# Design review: a nanobody against Sporocytophaga ferredoxin

The target is a ferredoxin from Sporocytophaga, or possibly one domain of it. The site is a mostly helical surface with many charged side chains, and the binder is a nanobody (VHH).

Target sequence: MVNQDELIEILSACSVVCKKCAAACLMENNFEKYSICARLNLDCAGITNITGELSVRGSAVLYKQLEVCIEICRLCAEECENHPEIPLCKSCAEICYRCQRDCESYNHQHSI

Starting binder sequence: QVQLVESGGGLVQAGDSLRLSCAASGRTFDLKNMAWFRQAPGKEREFVAAIRLKTGFTYYADSVRGRFTISKDNAKNTVNLRMNSLKSEDTAIYYCAAADEKPYGSIYDEDGYDYWGQGTQVTVSS

Computed backbone of the complex, before any changes:
């Protein structure tokens, strides 16, 4: 079971790691190889951040947003796994999969 | 078809270490993921650890992170689970699982794995 504080913590941690991973991807001198990873990490960073804000204030749209958050965390983690040469991508894949699972658990607990 | 055979289970005391091995045979070239699951008496089977065979990325359940290590031995088509600091709550049948295609979002779910071993018993006495 995942409570609100635990959810907010993983969302915040995931957002920070995704920002760092995006920066690492953008610093590589190979735009074609890393552009998708950078974009997914930026999307995930933004979406996890807003999801945390909606959770804190009990937004009416939180559970719809959690569905989006679950999807982007999965996509980001899967893309990070394609880049083992970037050490941050391993950490990012791990945190994004954990964030996905916690969001799924939280959403299931409050689903009607 | 792929066959998985677990070994290394046994009876140990709390605080001990144990190493499980899973040997894969058959049509193993297409395997992408291998994992360990466990089932305690009266409980549902739960995820323990997984490894992406191509990249070596590893993933762990929260309950075992820091204590267990999954690794692969490419020369023997073998995946190992080194279990340190064992607790009585680690008592379970441990199953090796494998998938030849990675389902999105299912590394933790048993439904994402196509092949299963027979299991090996680990018992941790307190």

Numbering runs sequentially along each chain and follows no antibody scheme. Every structure here is predicted, and every outcome comes from a computed assessment of the interface, not from measurement.

The site takes in target residues R74, E78, C80 and E81, the loop residues H83 and P84, and a helical stretch carrying C89, K90, A93, E94, Y97, R98, Q100, R101 and E104. At the start, the binder meets it through R52, T55, F57 and Y59 in CDR2, R65 in the framework, and Y104 and Y108 in CDR3. Each variant is built on the running best, initially the starting design.

## 1. Y59→G

Next to the running best, the Y59→G variant is predicted to bind the target far worse. Binder Y59, in CDR2, hydrogen-bonds to target E81 and lies against target E94 and Y97. Glycine offers neither ring nor hydroxyl, and the binder can no longer be placed reliably. The lost contacts are the likely cause, perhaps along with a looser backbone.

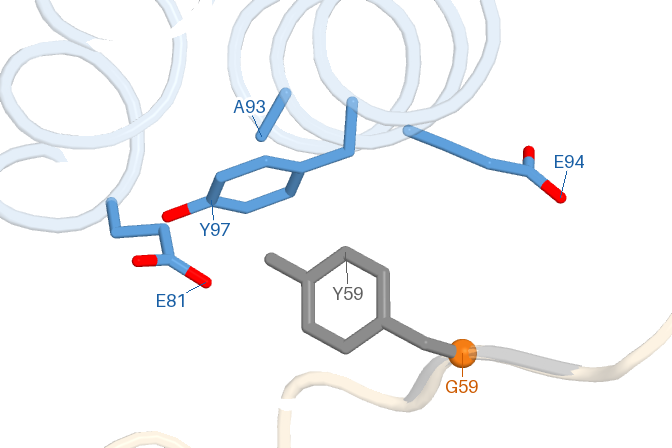
Y59→G laid onto the earlier design's pose near target E81, E94 and Y97, with the old side chain gray, the new residue orange and target residues blue. The close-ups each come from a single predicted structure, whose polar contacts are dashed; the description keeps to bonds found in a majority of the models.

## 2. F57→W/Y59→F

If F57→W/Y59→F is tested, it is expected to come out far behind the running best. Binder F57, also in CDR2, sits among target E81, P84, K90 and A93. Tryptophan may be too bulky for that space, while phenylalanine at binder position 59 lacks the hydroxyl that bonds to target E81. No dependable pose emerges, and the loss cannot be assigned to either change alone.

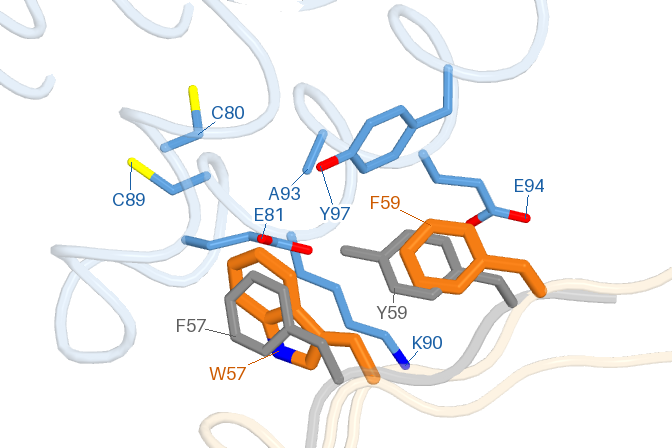
F57→W/Y59→F, with target residues including E81, K90, A93 and Y97.

## 3. Y59→V

The Y59→V variant is predicted to be a weaker binder than the running best. Valine is hydrophobic, but it cannot hydrogen-bond to target E81 through its side chain and is probably too short to cover target E94 and Y97. The pose is again uncertain. Together, the variants at this position suggest that the site uses the whole tyrosine, and Y59 stays.

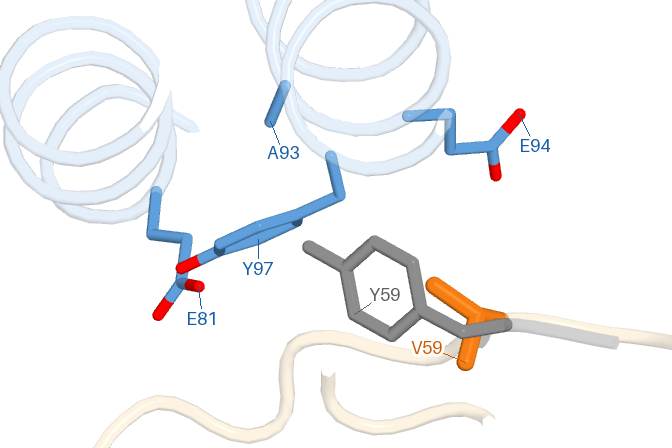
Y59→V beside target E81, A93, E94 and Y97.

## 4. Y104→S/I107→F

Next to the running best, the Y104→S/I107→F variant is modelled as binding better. In CDR3, binder Y104 rests against target E78, whereas the smaller serine only grazes target R74 and E78. Binder I107 has no consistent contact, but phenylalanine there reaches target Y97. Packing between the aromatic rings is a plausible source of the gain, although the serine may contribute too. Both changes are carried forward.

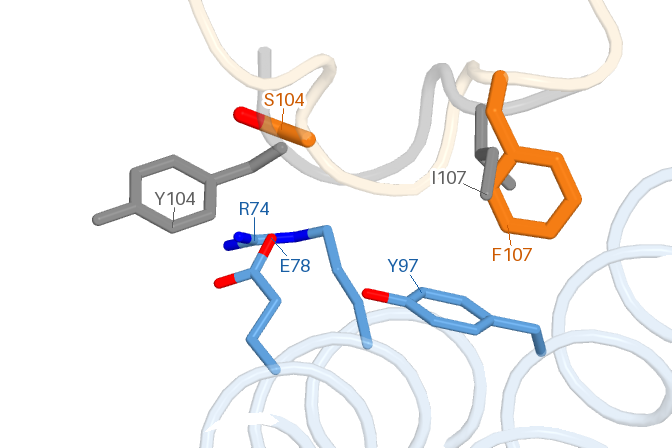
Y104→S/I107→F with target R74, E78 and Y97.

## 5. S104→H/G105→Y

The prediction puts S104→H/G105→Y behind the running best. Binder S104 lightly touches target R74 and E78, and binder G105 skims target E78, Y97 and Q100. Neither larger replacement holds a contact, so the rings may not fit, or CDR3 may need glycine's backbone freedom. A new hydrogen bond from binder Y108 to target E104 does not make up the difference, and the pair is dropped.

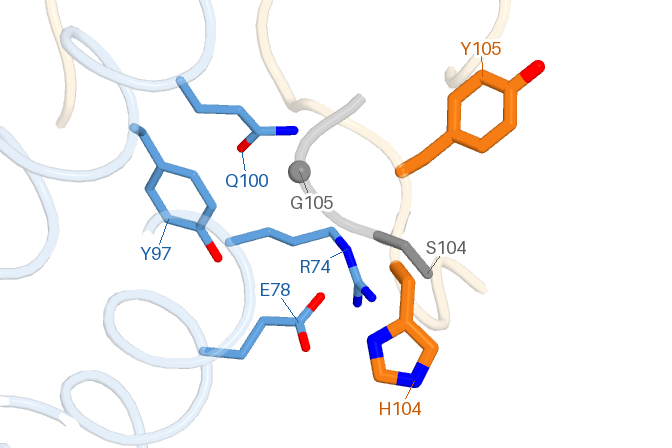
S104→H/G105→Y with target R74, E78, Y97 and Q100.

## 6. T58→N

The T58→N variant is about the same as the running best in predicted binding. Binder T58, in CDR2, only brushes target K90, while asparagine forms hydrogen bonds with it, including through backbone. Meanwhile binder R52 loses its packing against target E81 and its hydrogen bond to target Y97. The gains and losses may cancel, and T58 is retained.

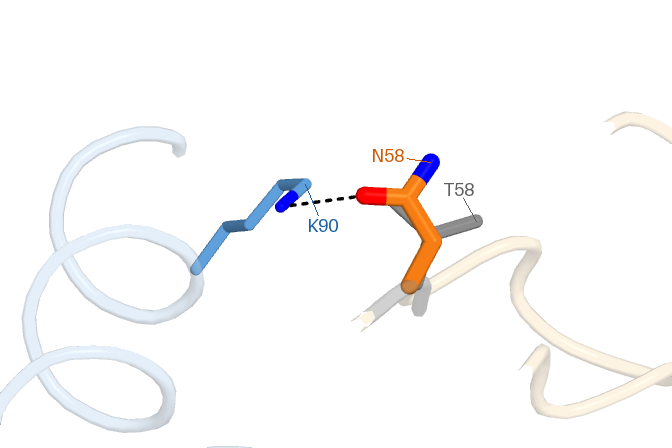
T58→N beside target K90.

## 7. R52→K

Next to the running best, the R52→K variant is predicted to bind worse. Binder R52, in CDR2, lies against target E81, forms a salt bridge with it and hydrogen-bonds to target Y97. Lysine keeps all of these, so the contacts do not explain the result. Arginine's flat guanidinium group may simply make them with better geometry. R52 stays.

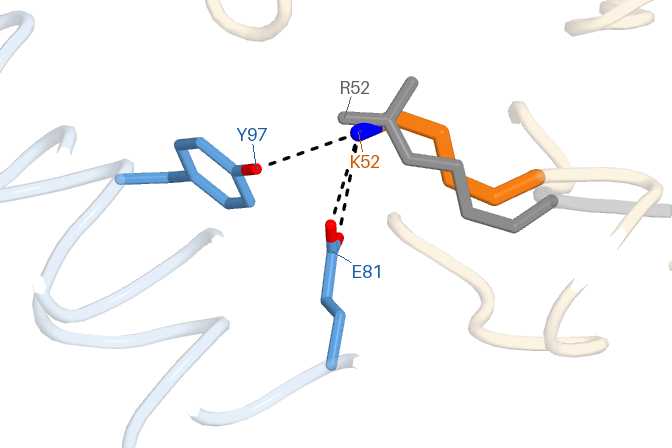
R52→K with target E81 and Y97.

## 8. T58→Q/F107→M

If T58→Q/F107→M is tested, it is expected to come out roughly level with the running best. Binder position 58 trades a marginal contact with target K90 for one with target E94. Methionine at binder position 107 leans on target Y97 as phenylalanine does, and binder F57 picks up target C80. This suggests that a flexible hydrophobic side chain can stand in for the ring at 107. Neither change is kept.

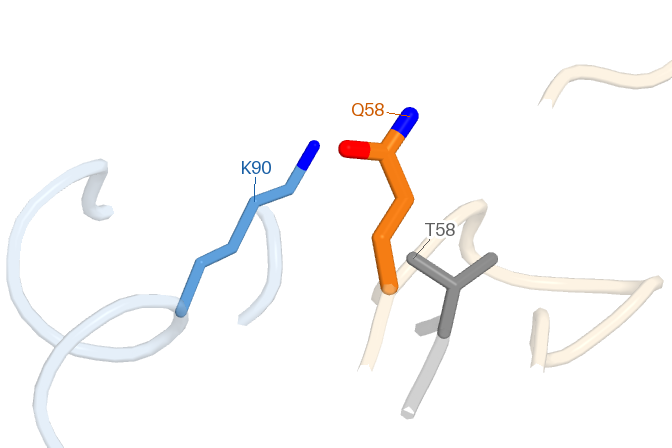
T58→Q beside target K90.

## 9. R52→G

The R52→G variant is computed to be a far weaker binder than the running best. Glycine removes the side chain that pairs with target E81 and bonds to target Y97, and the prediction finds no convincing placement. Since lysine costs less than glycine, a long, positively charged side chain appears to matter here. Arginine fares best of the three and remains.

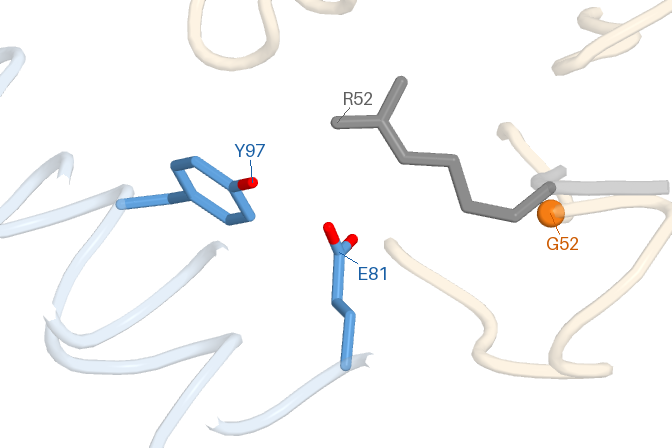
R52→G with target E81 and Y97.

## 10. Y108→N

Next to the running best, the Y108→N variant is predicted to bind about equally well. Both side chains at this CDR3 position rest on target R101, but the pose shifts. Binder F57 moves from target P84 and K90 to target E94 and Y97. Binder T55 gains a hydrogen bond to target E81, while binder R52 loses its packing there. The rearrangement may offset the missing ring, and the running best keeps Y108.

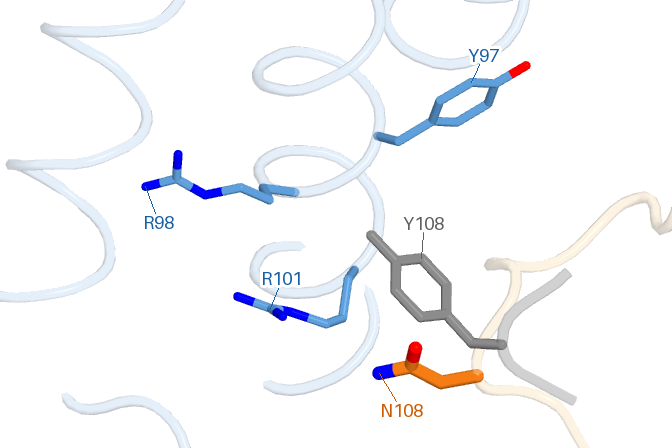
Y108→N with target Y97, R98 and R101.

## 11. F107→D

In a test, F107→D would be expected to fall far behind the running best. Binder F107 covers target Y97, and with aspartate in its place the pose becomes unreliable. Isoleucine, phenylalanine and methionine all allow a defined interface, so the likely problem is the cost of stripping water from a charged group beside the target's ring. F107 stays.

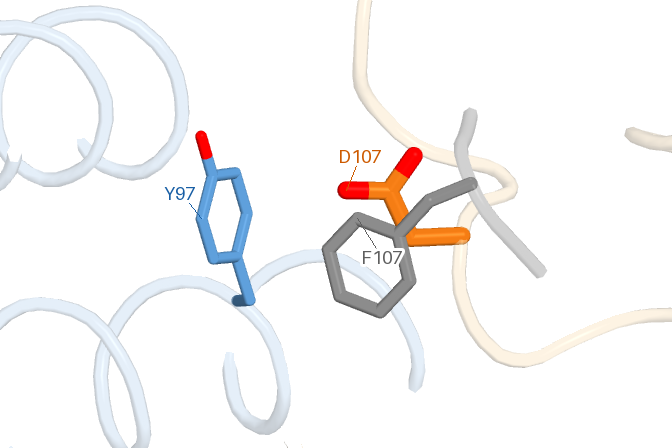
F107→D beside target Y97.

## 12. N33→T

The N33→T variant is predicted to be a stronger binder than the running best. Neither residue at this CDR1 position makes a lasting contact with the target. Elsewhere, binder T55 recovers the packing against target P84 that it has in the starting design. The effect is presumably indirect, perhaps through the way the branched threonine supports neighbouring loops. The change is carried forward.

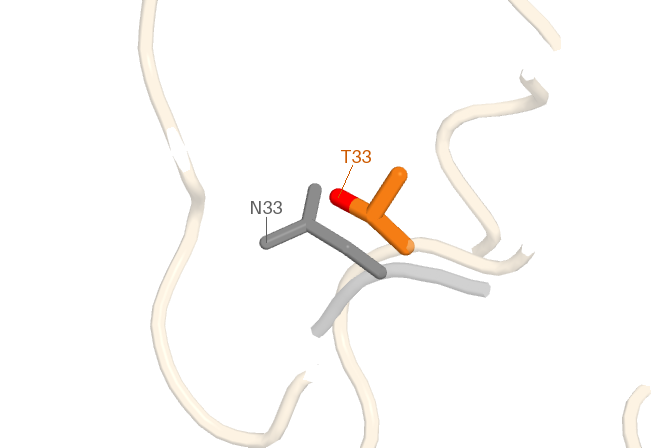
N33→T, with no target residue near enough to be drawn.

## 13. T55→G/D109→Y

Next to the running best, the T55→G/D109→Y variant is computed to bind better. In CDR2, packing by binder T55 on target P84 gives way to a light touch on target P84 and K90. In CDR3, tyrosine just reaches target R101 and E104, where aspartate has no stable contact.

Elsewhere, binder F57 exchanges target C89 for C80, binder S104 settles against target Y97, and binder Y108 hydrogen-bonds to the backbone of target R98. A salt bridge between binder K102 and target E81 is lost. Glycine may ease the CDR2 turn, and tyrosine removes a negative charge near target E104, but their effects cannot be separated. Both join the running best.

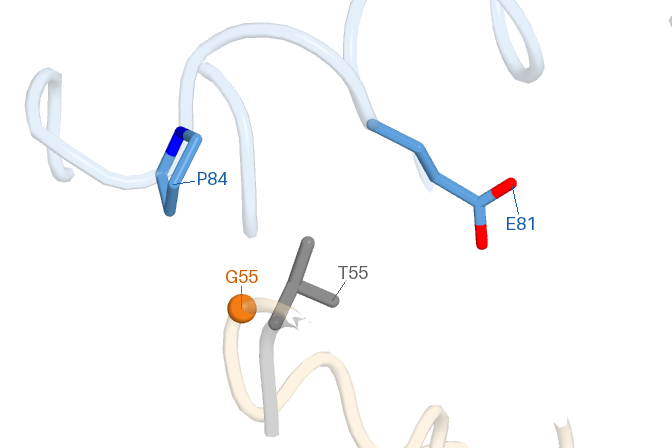
T55→G with target E81 and P84.

## 14. K32→Y/Y108→F

The prediction places K32→Y/Y108→F about level with the running best. Binder position 32, in CDR1, has no regular contact before or after. Phenylalanine at binder position 108 loses the hydrogen bond to the backbone of target R98 but lies against target Y97, R98 and R101. That bond therefore seems dispensable, in keeping with the earlier tolerance of asparagine. Neither change is adopted.

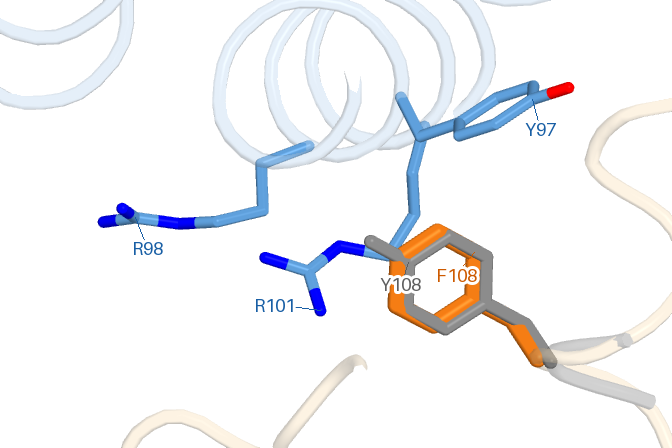
Y108→F with target Y97, R98 and R101.

## 15. Y109→P

The Y109→P variant is modelled as a weaker binder than the running best. Proline gives up the tyrosine's glancing contacts with target R101 and E104, and neighbouring binder Y108 loses its bond to the backbone of target R98. Those losses look modest by themselves, so proline's restricted backbone may also distort this part of CDR3. Y109 stays.

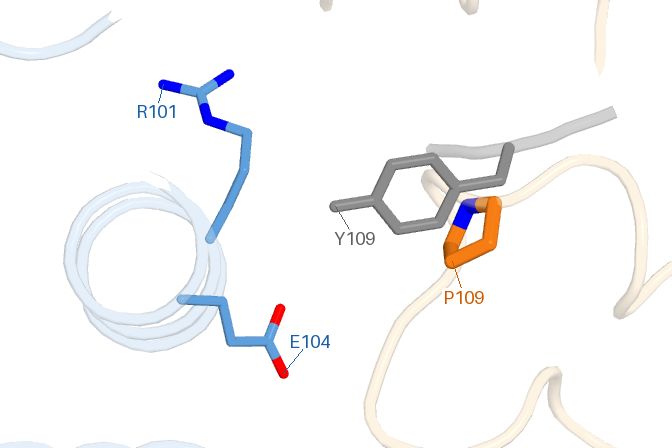
Y109→P with target R101 and E104.

## 16. P103→L

Next to the running best, the P103→L variant is predicted to bind better. Neither residue at this CDR3 position engages the target consistently. However, adjacent binder K102 now lies against target E81 and restores its salt bridge there, while binder S104 leaves target Y97. Removing proline may free the loop to bring the lysine to the acid. The change is carried forward.

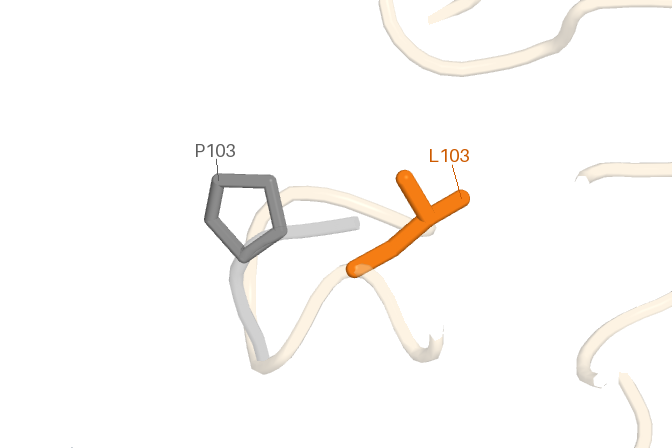
P103→L, with no target residue close enough to appear.

## 17. F57→K

If F57→K is tested, it is expected to come out far behind the running best. Binder F57 nestles among target C80, E81, P84, K90 and A93, and with lysine there is no trustworthy pose. Although target E81 is nearby, lysine probably cannot replace the ring's broad nonpolar surface, and its charge may be repelled by target K90. F57 is retained.

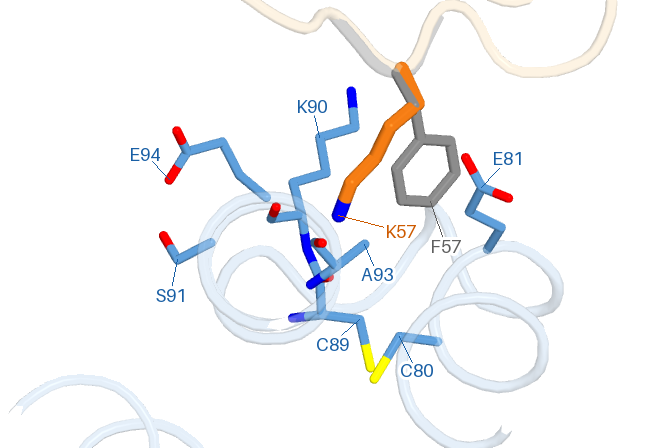
F57→K laid onto the earlier design's pose, with target residues including C80, E81, K90 and A93.

## The resulting design

The overall best is variant 16, which carries N33→T/T55→G/P103→L/Y104→S/I107→F/D109→Y. It is predicted to bind far better than the starting design, and its interface is modelled with confidence.

Final binder sequence: QVQLVESGGGLVQAGDSLRLSCAASGRTFDLKTMAWFRQAPGKEREFVAAIRLKGGFTYYADSVRGRFTISKDNAKNTVNLRMNSLKSEDTAIYYCAAADEKLSGSFYYEDGYDYWGQGTQVTVSS

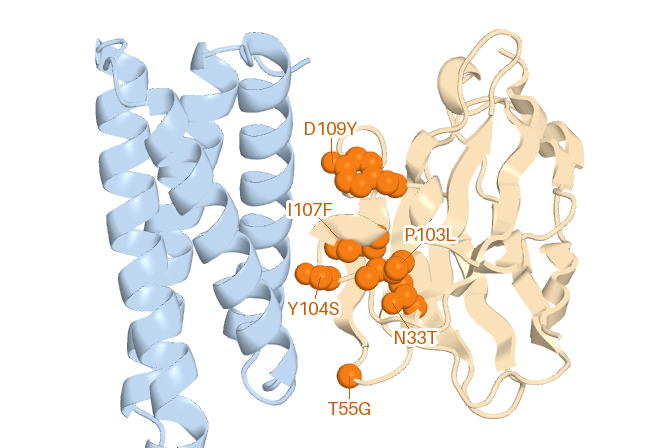
The whole final complex, with the target pale blue, the binder pale orange and side chains that differ from the start as orange spheres.

## What this target wants from a binder

The predictions favor an interface centred on target E81 and Y97. Binder R52 and Y59 each engage both, and arginine and tyrosine do better than any replacement tried. Binder position 57 favors phenylalanine against the patch around target C80, P84 and A93. Position 107 favors a hydrophobic side chain that reaches target Y97, with phenylalanine and apparently methionine both suitable.

Around this core, the final model has salt bridges from binder K102 to target E81, binder D62 to target R101, and binder R65 to target E94, although R65 also sits near the like charge of target R98. These binder positions are not varied, so their worth is unknown. Binder S104 hydrogen-bonds to target E78, and binder position 108 tolerates substitution despite lying at the interface. The predictions also favor binder T33 and L103, probably for loop shape, and G55 with Y109 as a pair.

On the binder, the predictions argue against shortening R52 or Y59, placing lysine at 57 or aspartate at 107, and putting proline at 109. They also disfavor tryptophan at 57 combined with phenylalanine at 59, and bulky rings at 104 and 105 together.